Side-chain substitutions in a minibinder against an iron-sulfur cluster assembly protein

The target was an iron-sulfur cluster assembly protein from Chloroflexota.

Target sequence: MVGIEIVLKAKPTLFSKPEIMIDEKRVYDALRTVYDPEFTMDIVELNMVKRVEIEGTRVIVDLVLTTPFCPMAPFIKLKVERAIRQAIPEVTEVVTHVLDEKWDPPDVLGPMEMVYPDFVNAQPLT

Starting binder: RERMRERIRELRRLLRETGVDALYMRDPDTGRWALISARELERMFRMFLRLIEEFEREGDEDDEEIERAFRQFDRWMGELRRQLLEIIRRRRRQ

Backbone model:
Amino acid sequence: MVGIEIVLKAKPTLFSKPEIMIDEKRVYDALRTVYDPEFTMDIVELNMVKRVEIEGTRVIVDLVLTTPFCPMAPFIKLKVERAIRQAIPEVTEVVTHVLDEKWDPPDVLGPMEMVYPDFVNAQPLT
Amino acid sequence: RERMRERIRELRRLLRETGVDALYMRDPDTGRWALISARELERMFRMFLRLIEEFEREGDEDDEEIERAFRQFDRWMGELRRQLLEIIRRRRRQ
Repeated sequence: MVGIEIVLKAKPTLFSKPEIMIDEKRVYDALRTVYDPEFTMDIVELNMVKRVEIEGTRVIVDLVLTTPFCPMAPFIKLKVERAIRQAIPEVTEVVTHVLDEKWDPPDVLGPMEMVYPDFVNAQPLT
Repeated sequence: RERMRERIRELRRLLRETGVDALYMRDPDTGRWALISARELERMFRMFLRLIEEFEREGDEDDEEIERAFRQFDRWMGELRRQLLEIIRRRRRQ
């Protein structure tokens, strides 16, 4: 629960880089390098990022995915975590939550039925 | 990860053989049922193939989380395969 013991391992706090100020802007900038493979737009522009919280060197990101039952969720989480760690080396932990909420597409994409027409008229086999 | 690509090719073939427009599939991780269209399945296959290529190109040897993600997707593919084969078997019996 508490990760305090990790901090004492090797680093004097005096030696902290200027990036000890991990703020939301830096995290969002990192997230803008993560693209959805289908839309060729970054996940921030796609309105997939619902919340960013920063607790010291720990970053928490809440996502909503563009597909309701996405088996790709673990891979998207990994891409987010890697993008943040690569952009912000002082981050020690990234927690990514995929929310069970309906994706609200950005206005630039238009209405949902134009994005996913198959779900509007899908017919099950049975 | 060539095994994953081969499994996707098999799933695409089975999907075409069934000719379904959509199917109800149980998510093996949550137990929830969802209606998934054939087009959505093809989109997911394309997305997964792109993600595999990206992880291979980036040289992802720090891979416990990646391996867990691959195992999770592998379970999902296995369930899909089972359901497609069952549809094919039922049609051949009739």

Every structure and outcome here is a computer prediction, and none was measured in a laboratory.

Variant 1 introduced R32W, F55I, A69Y and R91F into the starting binder, and was a poorer predicted binder. Originally, R32 formed a salt bridge with target D100, while F55 and A69 lay against the target's hydrophobic P74, F75 and L78 patch. Tyrosine may have been too bulky for the alanine's place, but the variant could not be positioned reliably, so the cause remained uncertain.

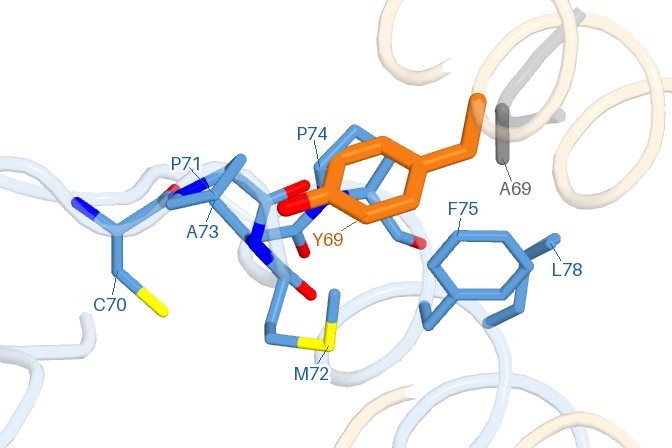
A69Y overlaid on the earlier pose near target P74, F75 and L78, with the old side chain gray, the new one orange and target residues blue. In every panel, a dashed line is a polar contact in that particular model; a bond that most other predictions lack is treated as absent in the text.

Variant 2, with W33T and F48W, was predicted to bind about as well as the start. Strand position 33 had no stable target contact either way. In the binder's second helix, the larger ring at 48 kept target M72 and exchanged F75 for P71, apparently trading one nonpolar contact for another. The starting design was retained.

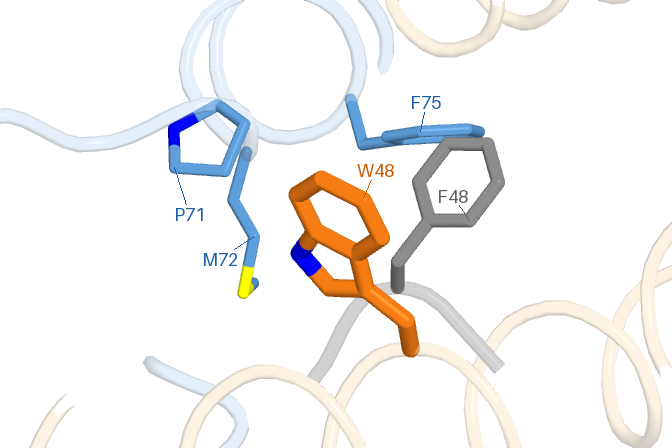
F48W beside target P71, M72 and F75.

Variant 3 combined R32K and R50Q, leaving predicted binding essentially unchanged. Lysine preserved the positive charge at 32 but not the salt bridge to target D100, and Q50 only grazed target P37, where arginine had rested. A new salt bridge from binder R43 to target D36 may have compensated. Neither substitution was kept.

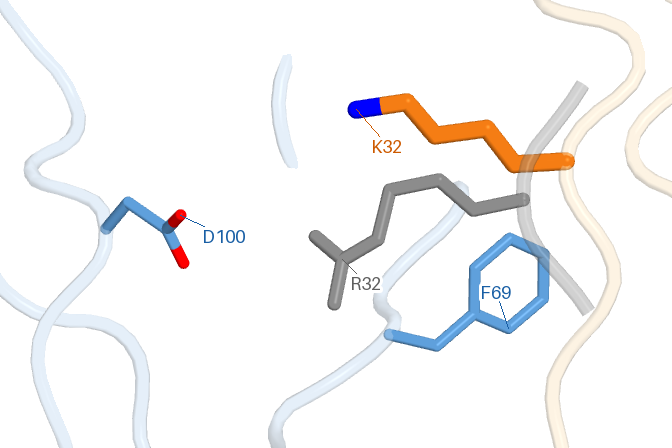
R32K with target F69 and D100.

Variant 4 carried F55Y alone and was neither a better nor a poorer predicted binder. Phenylalanine in the second helix had packed against target F75 and L78, whereas the more polar tyrosine found no lasting contact. That this cost so little suggested the contact was not essential. F55 stayed.

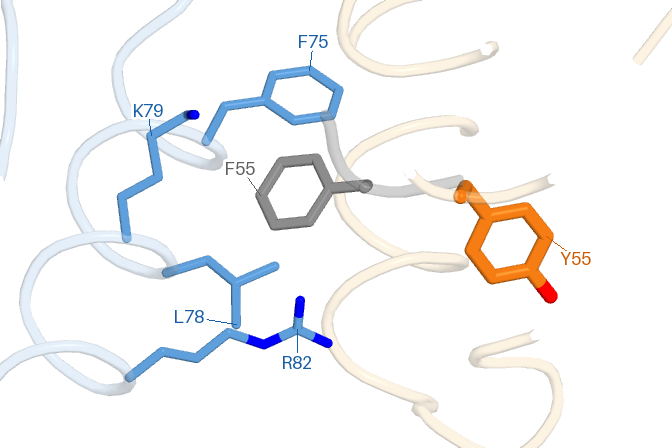
F55Y near target F75, L78, K79 and R82.

Variant 5, the single substitution M47A, was a better predicted binder. Methionine in the second helix had touched target P37; alanine touched both P37 and E38, and binder L51 now reached P37 too. Removing a long, flexible side chain may have let the helix settle against this target loop, even though binder R46 lost its salt bridge to target E38. This became the best design so far.

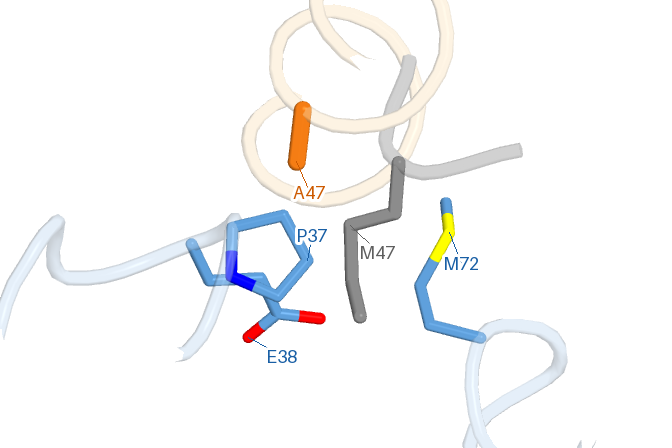
M47A beside target P37, E38 and M72.

Variant 6 added A34F and E40K, which gave a better predicted binder with a shifted pose. On the second strand, A34 had contacted target P68 and F69, and the new ring lay against F69 and F119. In the second helix, K40 kept the contact with target T67 and gained a salt bridge to E38, an acid that glutamate would tend to repel. Either aromatic packing or charge pairing could have helped, and both substitutions were carried forward.

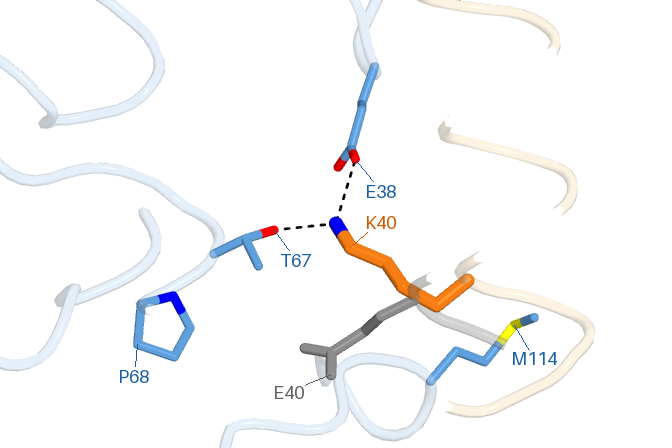
E40K near target E38, T67 and P68.

Variant 7 brought together D27E, L51V and W76H. It was a poorer predicted binder than variant 6 and was dropped. On the first strand, E27 lost the aspartate's contact with target F69. V51 still met target P37, M72 and F75, and H76 still met F69 and P71. The smaller, more polar histidine may have covered these rings less well than tryptophan, though the three effects could not be separated.

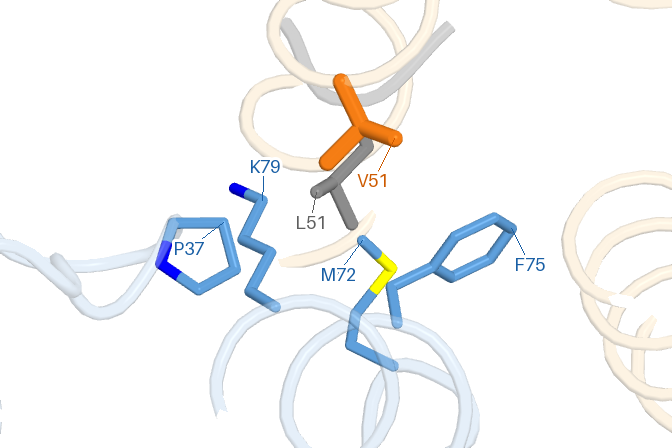
L51V among target P37, M72, F75 and K79.

Variant 8 paired A22V with F55K, and the result was a poorer predicted binder. Position 22 made no consistent target contact before or after. K55 gave up the phenylalanine's packing on target F75, and binder D60 lost its salt bridge to target R82. Since tyrosine had lost the F75 contact harmlessly, a positive charge near target K79 and R82 was a more plausible culprit. Variant 6 remained the best design so far.

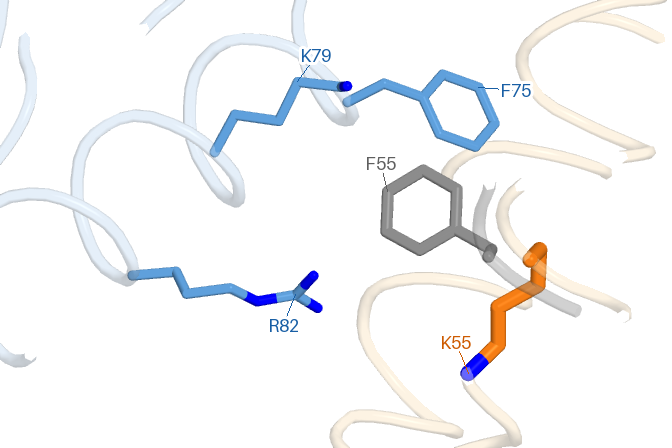
F55K near target F75, K79 and R82.

Variant 9 contained Y24N, R50H, E54L and D60E, and was set aside as a poorer predicted binder. N24 merely brushed the target's tail, where tyrosine had packed on P124. H50 lost the arginine's hydrogen bond to the backbone of target P37, and uncharged L54 could not maintain the salt bridge to target K79. Only E60 preserved its pairing, with target R82. The losses probably added up.

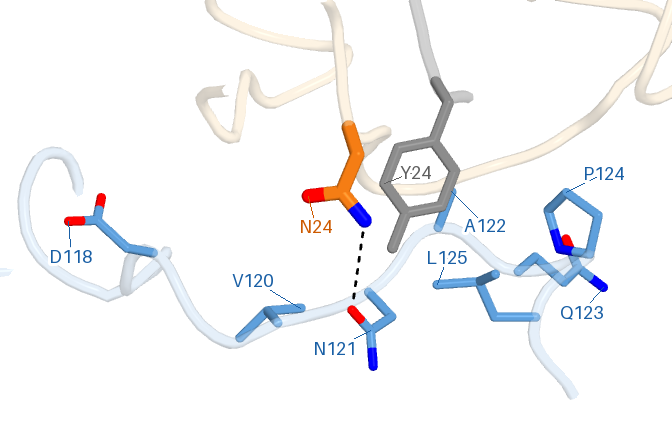
Y24N beside target N121, A122, P124 and L125.

Variant 10 tried Y24H, A47Y, E58D and I66S, and was a comparable predicted binder to variant 6. The pose moved, with H24 contacting target L125 instead of P124, and Y47 keeping target P37 and M72 while swapping E38 for K79. D58 still paired with target R82, and S66 kept target L78 but lost R82. A large residue could thus be accommodated at 47, perhaps through that movement. These substitutions were not kept.

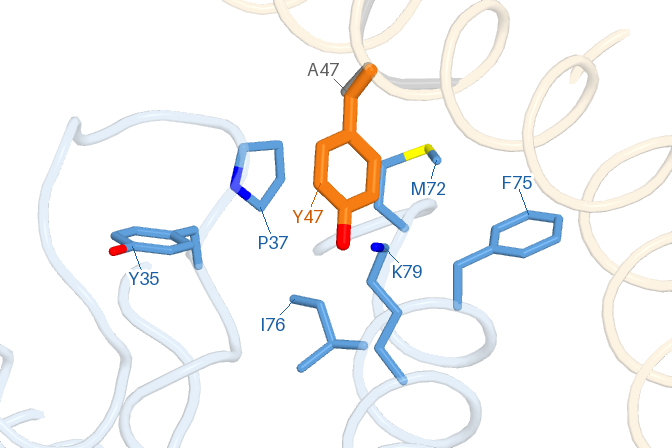
A47Y near target P37, M72 and K79, with the old binder overlaid on the new pose.

Variant 11 made only F45L, with no appreciable effect on predicted binding. Although this position lay in the second helix, neither side chain engaged the target steadily, which probably explained the tolerance. Variant 6 stayed in place.

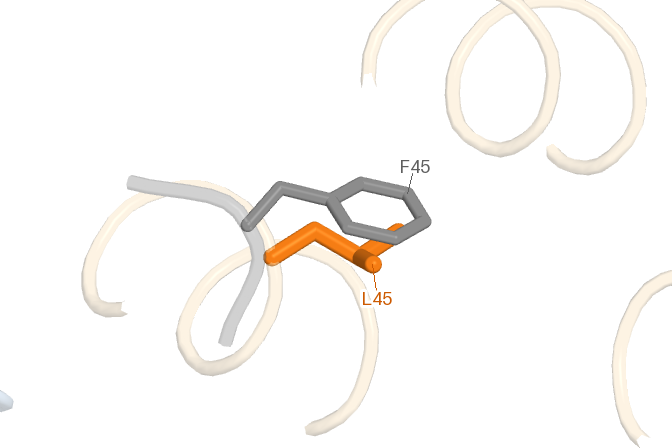
F45L, with no target residue close enough to be drawn.

Variant 12, F48D alone, came out a poorer predicted binder and was discarded. Phenylalanine had contacted target M72 and F75, while aspartate reached only M72. A carboxylate gives up favorable interactions with water when it lies against nonpolar side chains, so the charge may have mattered more than the missing ring.

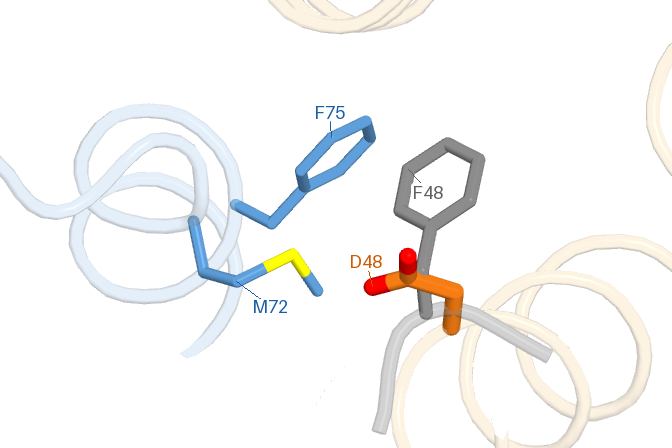
F48D beside target M72 and F75.

Variant 13 introduced W33L, Q72H and F73L, yielding a better predicted binder. L33 contacted target L125 in place of P124. In the third helix, Q72 had only skimmed target P74, whereas the histidine ring packed against both P71 and P74. L73 met target F75 instead of P71 and M72, and binder P28 gained target F69. The repacking may have improved the fit, though no substitution could be credited alone. All three entered the best design so far.

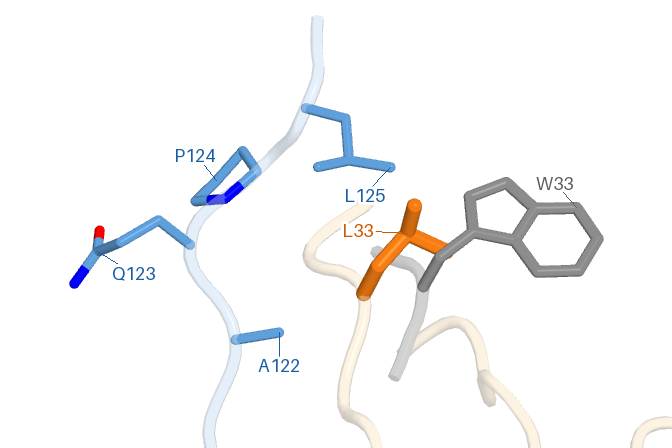
W33L beside target Q123, P124 and L125.

Variant 14 combined R39H with the reversal H72Q, and was a similar predicted binder to variant 13. Q72 gave up the histidine's packing on target P71 and P74, while H39, in the second helix, rested against target Y116, which arginine had hardly reached. Either the changes offset each other or H72 contributed little. Variant 13 was retained.

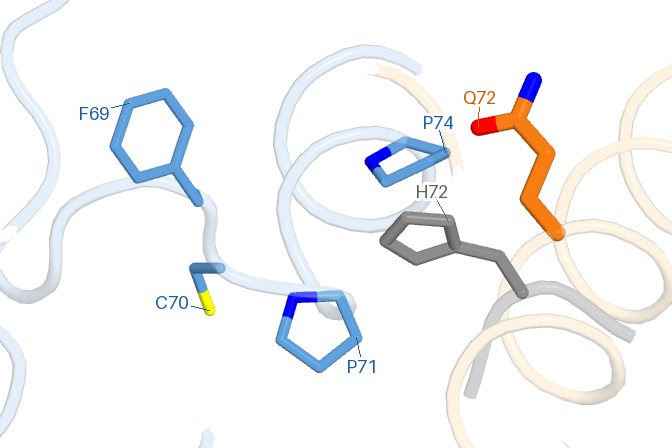
H72Q near target F69, C70, P71 and P74.

Variant 15, with S37W and F48V, proved a poorer predicted binder. On the second strand, serine had contacted target Y116, but tryptophan met D118 and N121 instead. V48 kept target M72 and lost P71. The pose shifted and binder P28 left target F69, possibly because the bulky tryptophan displaced the strands. Neither substitution was carried forward.

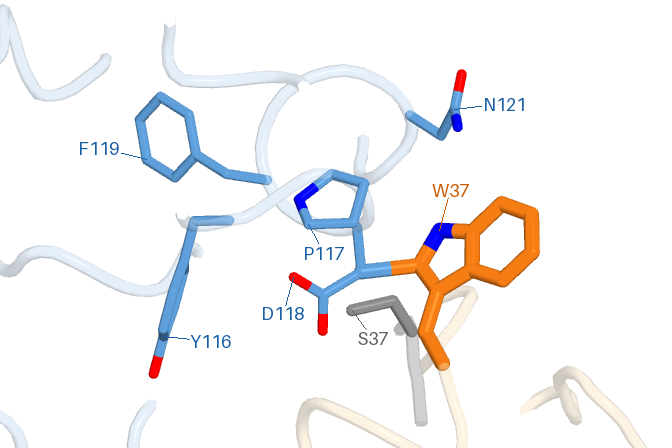
S37W beside target Y116, D118 and N121.

Variant 16 made L33W, F48S, L51V and R89E, and was a better predicted binder than variant 13. The restored W33 contacted target Q123 and P124 instead of L125. S48 scarcely reached target M72 and lost P71, V51 kept the leucine's three partners, and position 89 remained without a stable contact. Elsewhere, binder M25 gained target F69, and binder K40 moved its hydrogen bond from target T67 to T66. These contacts did not clearly explain the gain, but evidently 48 needed no ring and V51 could work in this combination. All four substitutions were kept.

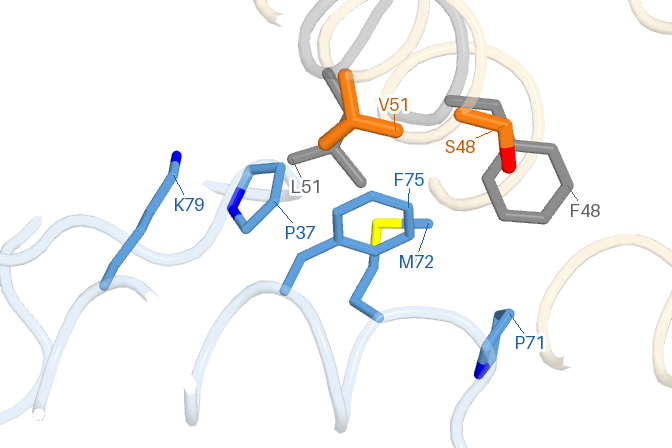
L51V and F48S near target P37, P71, M72 and F75.

Variant 17 applied M25V, W33L, H72S and W76Y, giving a poorer predicted binder in a shifted pose. V25 and Y76 kept their predecessors' partners, and L33 exchanged target Q123 and P124 for L125, including a backbone hydrogen bond. S72 lost the histidine's packing on target F69 and P71 and its hydrogen bond to the backbone of target C70. Shrinking several side chains around target F69 at once may have loosened the fit. The variant was dropped.

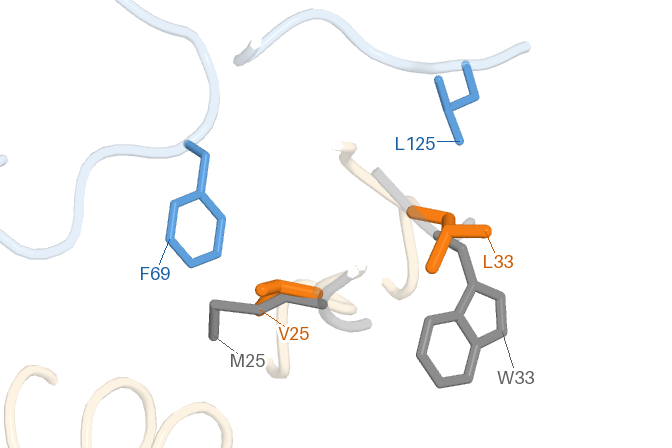
W33L and M25V near target F69 and L125, with the old binder overlaid on the new pose.

The best design overall was variant 16, a far better predicted binder than the start, with a confidently modelled interface. It carried A34F, E40K, M47A, F48S, L51V, Q72H, F73L and R89E.

Final binder: RERMRERIRELRRLLRETGVDALYMRDPDTGRWFLISARKLERMFRASLRVIEEFEREGDEDDEEIERAFRHLDRWMGELRRQLLEIIERRRRQ

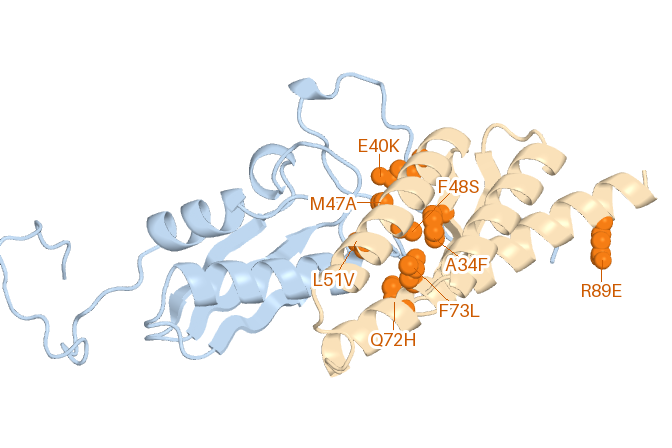
The final complex, with the target pale blue, the binder pale orange and side chains that differ from the start as orange spheres.

The predictions favored close, largely nonpolar coverage of the target surface from F69 to L78. Binder M25, P28, F34, H72 and W76 surrounded target F69, while M44, V51, F55, A69 and L73 covered P71, M72, P74, F75 and L78. More bulk was not always useful: alanine at binder position 47, facing target P37, was the only substitution to improve predicted binding on its own, and uncharged residues of very different sizes were tolerated at 48. Binder Y24 and W33 met the target's tail at P124, although leucine could also serve at 33.

Around this center, the favored designs matched charges, with basic K40 and R43 facing target E38 and acidic E54, E58, D60 and D63 facing target K79 and R82. The predictions argued most directly against aspartate at binder position 48. More tentatively, because these changes came in combinations, they disfavored lysine at 55, large rings at 37 and 69, replacing W76, and removing several polar contacts together.